# Editing an antibody Fv against the nickel chaperone HypA

The binder, an antibody Fv, covers a sheet of strands, nearby loops and parts of the flanking helices on HypA, a hydrogenase maturation nickel metallochaperone from Pseudomonadota. This surface mixes acidic side chains, nonpolar patches and exposed backbone. All structures and binding effects here are model predictions, and experiments might show otherwise.

Target sequence: MHEAHLMKDFIHKIEQIAVQEKAKKVTSVRVWLGALTNMSSAHFMEHFMQSSVGTIAEGALVETVISTDFLDKNAQNIIIDSLEVDL

Starting design: VH: QVQLQESGPGLVKPSETLSVTCTVSGGRSINNRHDYGWIRQPPGKGLEWIGSIDDDGNTYYNPSLKSRVTISVDTSKNQFSLKLSSVTAADTAVYYCARGPKPTYNENGNLLGTIFMHWGQGTLVTVSS VL: DIQMTQSPSTLSASVGDSVTITCRASQSIDDNLAWYQQKPGKAPKLLIYKAAYRYSGVPSRFSGSGSGTEFTLTISSLQPDDFATYYCQQFDTASATFGQGTKLEIK

Numbering runs sequentially along each chain and follows no antibody scheme. Binder residues are marked heavy or light, and the baseline is the best design so far.

## 1. Heavy K102T and T104I

Variant heavy K102T with T104I: binder predicted tighter than the baseline. In CDR-H3, heavy T102 keeps the lysine's backbone hydrogen bond to target R30, and heavy I104 lies against R30 as the threonine did. Heavy P101 loses contact with target E63. Removing a positive charge near R30 may help, as may a greasier partner for its aliphatic stem, but the effects cannot be separated. Both edits enter the baseline.

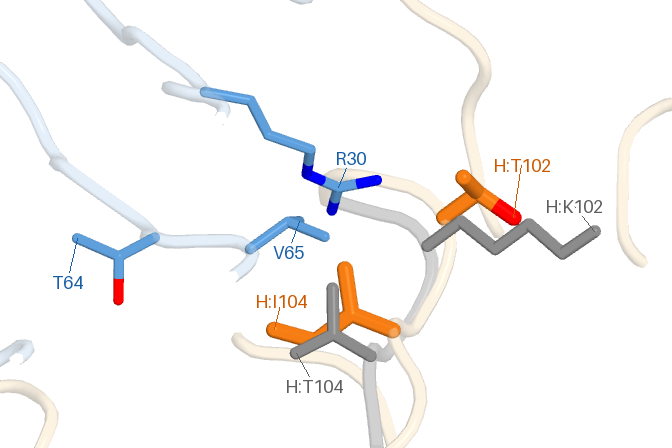
Heavy K102T and T104I near target R30, T64 and V65, with old side chains gray, new ones orange and target residues blue. In every panel, a dashed line is a polar contact in that particular model; the text counts only contacts that most of the models share.

## 2. Heavy M117Y

In this binder, heavy M117Y is predicted to reduce binding sharply. The CDR-H3 methionine rests on target T27, S28 and L61, whereas the tyrosine variant cannot be placed reliably. A rigid ring may be too bulky here.

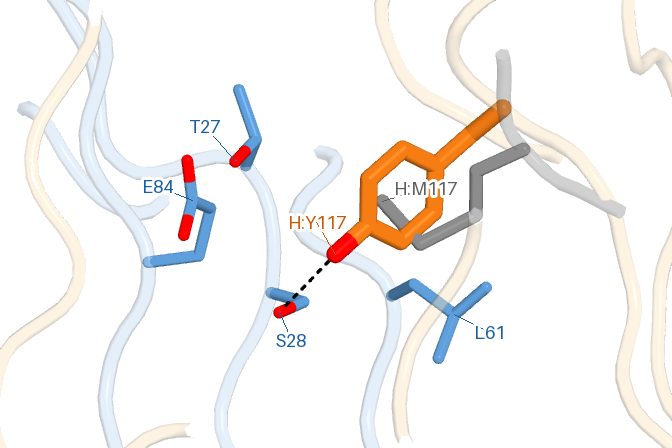
Heavy M117Y with target T27, S28, L61 and E84.

## 3. Heavy R28F

Heavy R28F makes predicted binding about the same. The CDR-H1 arginine forms a salt bridge with target E21, touches V85 and L87, and pairs with the V85 backbone. Phenylalanine keeps the V85 and L87 interactions and leans on E21, while heavy I30 shifts its packing from target L83 to I17. Packing apparently compensates for the salt bridge. The baseline retains arginine.

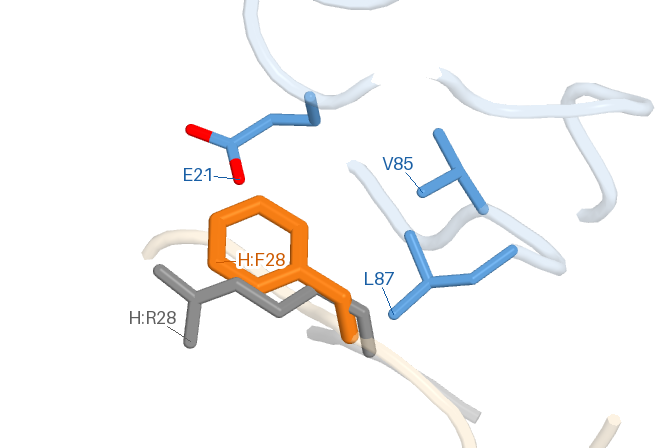
Heavy R28F with target E21, V85 and L87.

## 4. Heavy N31S

Variant heavy N31S: binder predicted looser than the baseline. Both side chains at this CDR-H1 position touch target S82, though heavy R28 now loses its packing against target V85. The shorter serine may support the loop less well, but the contacts offer little explanation.

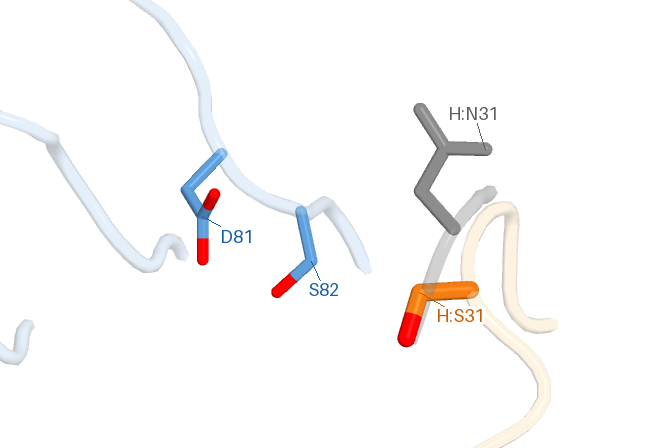
Heavy N31S beside target D81 and S82.

## 5. Heavy S29E and R99Y

Together, heavy S29E and R99Y greatly reduce predicted binding. In the baseline, heavy S29 in CDR-H1 grazes target L83 and E84, and heavy R99 in CDR-H3 forms a salt bridge with E84. The variant has no dependable pose. Adding an acid near E84 and removing its positive partner are both plausible causes, and neither is tested alone.

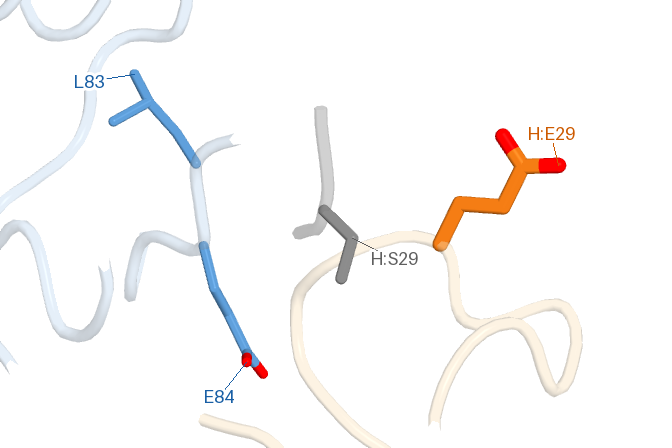
Heavy S29E near target L83 and E84, with the variant laid onto the earlier design's pose.

## 6. Heavy R28E

Heavy R28E makes predicted binding much weaker. The arginine's salt bridge to target E21 cannot survive charge reversal, and no trustworthy placement emerges. Since neutral phenylalanine is tolerated, repulsion from E21 is a likelier cause than the missing bridge alone.

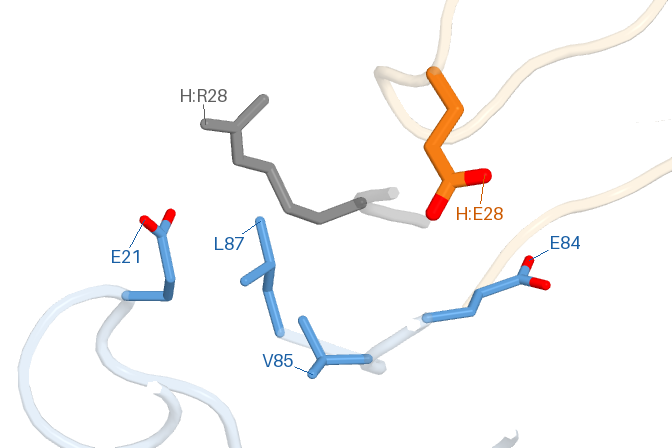
Heavy R28E with target E21, E84, V85 and L87, the variant overlaid on the earlier design's pose.

## 7. Heavy M117Q

Variant heavy M117Q: binder predicted tighter than the baseline. Glutamine keeps the methionine's contact with target L61 and replaces packing on T27 and S28 with a hydrogen bond to the T27 backbone. Heavy P101 also reaches L61, and heavy H118 bonds to target E84. A slim, flexible side chain with a polar tip seems to suit this strand, unlike the bulky tyrosine. The edit joins the baseline.

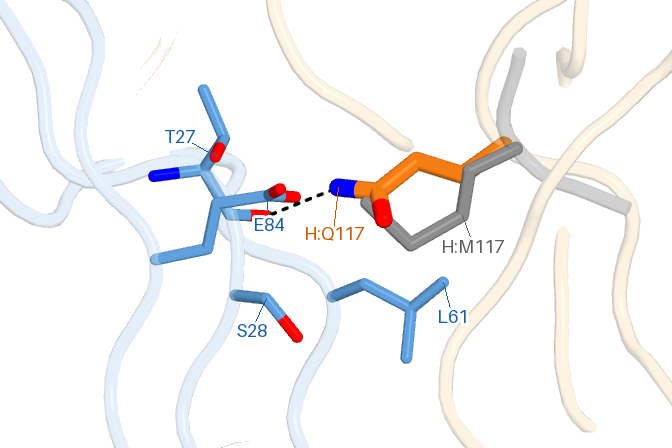
Heavy M117Q with target T27, S28, L61 and E84.

## 8. Heavy I115Y

In this binder, heavy I115Y is expected to reduce binding severely. The CDR-H3 isoleucine presses against target L61, and with tyrosine the complex is too uncertain to read. Several binder side chains already surround L61, possibly leaving no room for a ring.

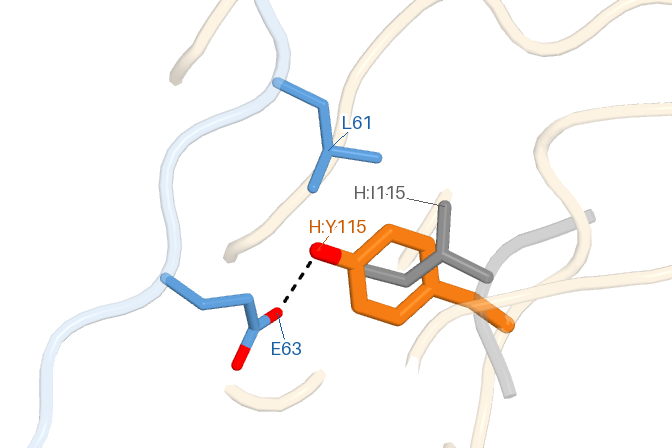
Heavy I115Y near target L61 and E63.

## 9. Light Y53F

Light Y53F makes computed binding weaker. The CDR-L2 ring stays on target M45 and M49 and adds E46. Light K50 gains contact with M45 and heavy P101 with target E63, while heavy H118 loses its bond to E84. The deleted hydroxyl has no evident bonding partner on the target, so the decline is not clearly explained.

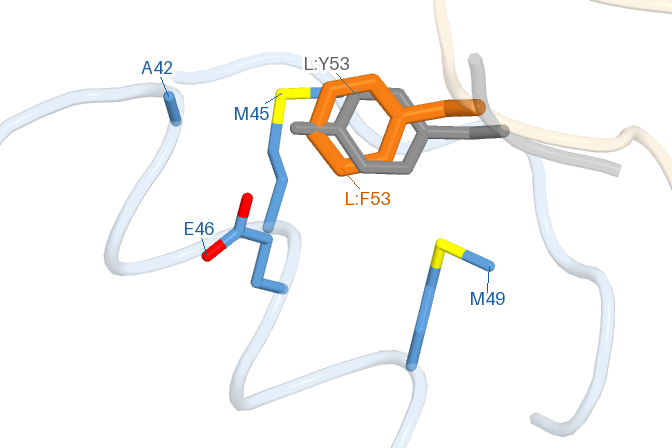
Light Y53F with target A42, M45, E46 and M49.

## 10. Light Y55R

Variant light Y55R: binder predicted far looser than the baseline. The CDR-L2 tyrosine covers target A60 and L61, while the arginine variant yields no reliable arrangement. A flexible, charged side chain is probably a poor cover for this nonpolar patch.

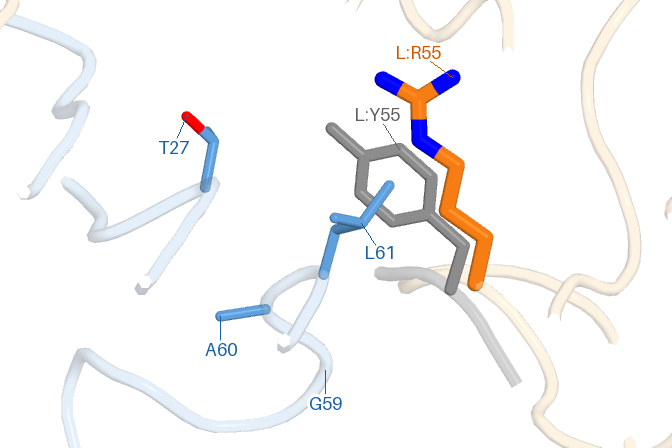
Light Y55R with target T27, G59, A60 and L61.

## 11. Heavy R28T

In this binder, heavy R28T reduces predicted binding substantially. Threonine keeps the backbone bond to target V85 and touches V85 and L87, but loses both the salt bridge and the packing with E21. The heavy I30 contact with V85 and the heavy H118 bond to E84 also disappear. Alongside the phenylalanine result, this suggests a need to reach E21 without bringing a negative charge.

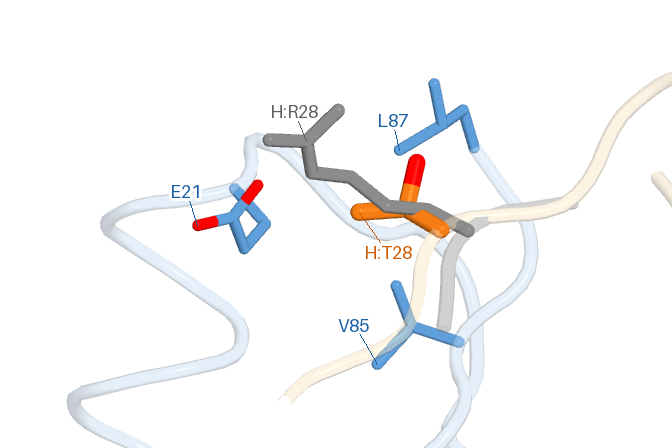
Heavy R28T with target E21, V85 and L87.

## 12. Heavy G27S and I115L

Heavy G27S with I115L makes predicted binding much weaker. In CDR-H1, the glycine only brushes target V85 and D86, whereas serine touches and hydrogen-bonds to E84. Heavy L115, however, scarcely meets target L61, and heavy P101 moves from L61 to E63. Bonds from heavy N31 to the target D81 backbone and from heavy H118 to E84 are lost. Poorer cover of L61 or a strained CDR-H1 could be responsible.

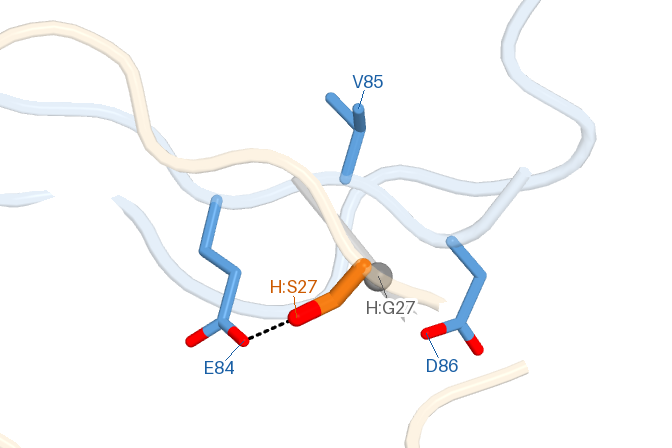
Heavy G27S near target E84, V85 and D86.

## 13. Light Y49W

Variant light Y49W: binder predicted far looser than the baseline. This framework tyrosine lies on target M45 and L61 and hydrogen-bonds to the backbone of A60 and V62. Tryptophan extends the packing to M49 and V62 but forfeits those bonds, with further losses at target V85 and E84. Extra surface apparently cannot replace the well-placed hydroxyl.

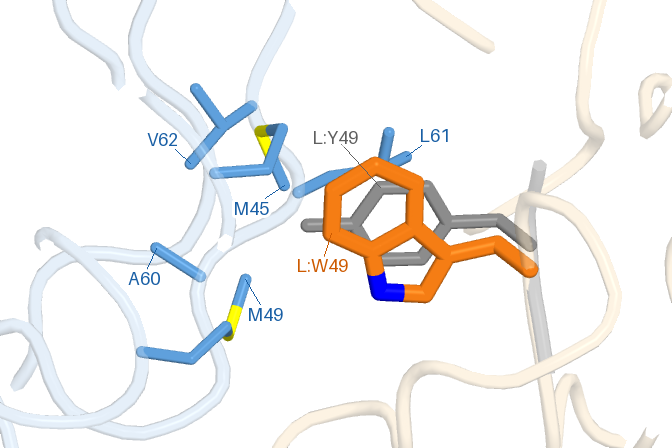
Light Y49W with target M45, M49, A60, L61 and V62.

## 14. Heavy I104E

In this binder, heavy I104E is predicted to reduce binding. Although glutamate could in principle pair with target R30, it abandons the isoleucine's contact there and settles against E63, bonding to the T64 backbone. Repulsion from E63 probably outweighs the new bond.

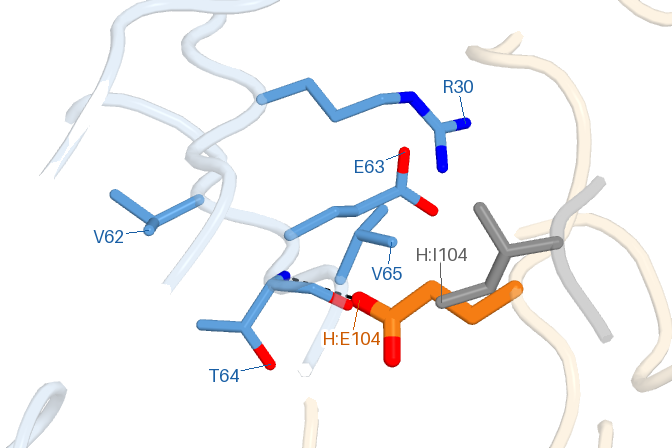
Heavy I104E with target R30, V62, E63, T64 and V65.

## 15. Heavy N32M

Heavy N32M makes predicted binding stronger. The CDR-H1 asparagine touches and hydrogen-bonds to target S82. Methionine gives up that bond but spreads across S28, S82 and L83, plausibly filling space over neighboring strands. Heavy H118 loses its bond to target E84 here too, so that loss alone is a poor explanation for the earlier declines. The edit is carried forward.

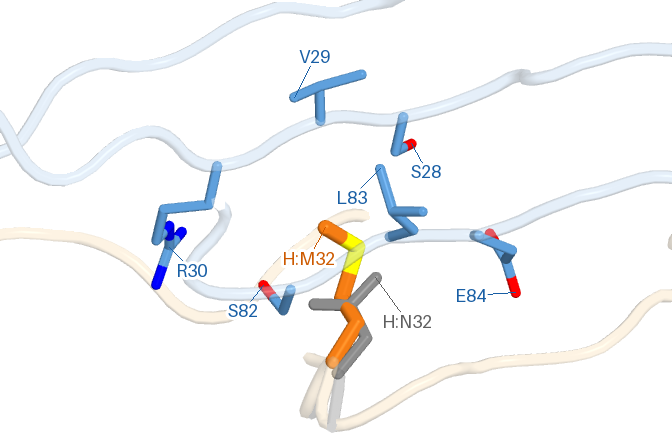
Heavy N32M with target S28, V29, R30, S82, L83 and E84.

## 16. Heavy P101Y

Variant heavy P101Y: binder predicted much looser than the baseline. Tyrosine keeps the proline's contact with target L61, adds E63 and bonds to its backbone. However, heavy T102 loses its backbone bond to target R30, and heavy I104 moves from R30 to E63. Proline may hold CDR-H3 in the shape that engages R30.

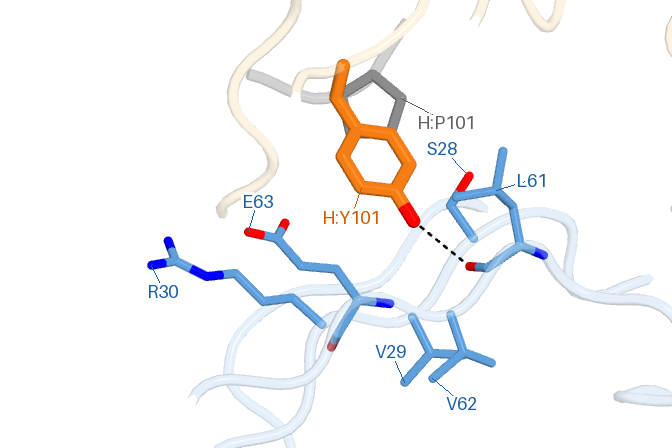
Heavy P101Y with target S28, V29, R30, L61, V62 and E63.

## 17. Light Y55R

On the baseline carrying heavy M32, light Y55R greatly reduces predicted binding. This time a pose is available: arginine touches target L61 and bonds to the G59 backbone, but loses the tyrosine's contact with A60. Heavy R28 also stops packing against target E21, and heavy S29 loses a bond to E84. Both tests suggest that this patch prefers the ring.

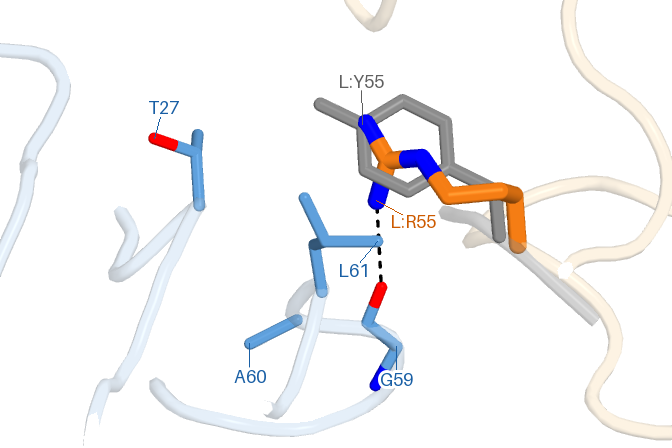
Light Y55R with target T27, G59, A60 and L61.

## The resulting design

The best design is variant 15, carrying heavy N32M, K102T, T104I and M117Q with an unchanged light chain. Its interface is modelled confidently, and its predicted binding is far stronger than the starting design's.

Final design: VH: QVQLQESGPGLVKPSETLSVTCTVSGGRSINMRHDYGWIRQPPGKGLEWIGSIDDDGNTYYNPSLKSRVTISVDTSKNQFSLKLSSVTAADTAVYYCARGPTPIYNENGNLLGTIFQHWGQGTLVTVSS VL: DIQMTQSPSTLSASVGDSVTITCRASQSIDDNLAWYQQKPGKAPKLLIYKAAYRYSGVPSRFSGSGSGTEFTLTISSLQPDDFATYYCQQFDTASATFGQGTKLEIK

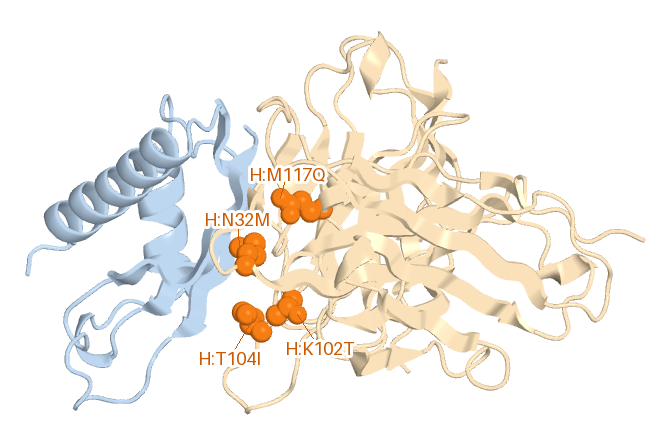
The final complex, with the target pale blue, the binder pale orange and side chains that differ from the start as orange spheres.

## What HypA wants from a binder

Along target S82 to L87, the predictions favor backbone pairing through heavy positions 28 and 30. Heavy 28 does best with arginine or phenylalanine reaching target E21, heavy 31 with asparagine rather than serine, and heavy 32 with methionine spanning the strands. Heavy S29, H34 and R99 supply polar partners for target E84.

Around target L61, they favor a close fit from heavy P101 and I115, with a slim, polar heavy Q117 bonding to target T27 and S28. Heavy T102 and I104, favored as a pair, hold target R30. Tyrosines at light 49, 53 and 55 cover target M45, M49, A60 and L61, with light Y49 also bonding to the backbone.

The predictions disfavor acids near target E21, E63 and possibly E84, a short side chain at heavy 28, and bulkier rings or arginine crowding target L61. New contacts are no assurance of stronger predicted binding, especially when they displace existing backbone bonds.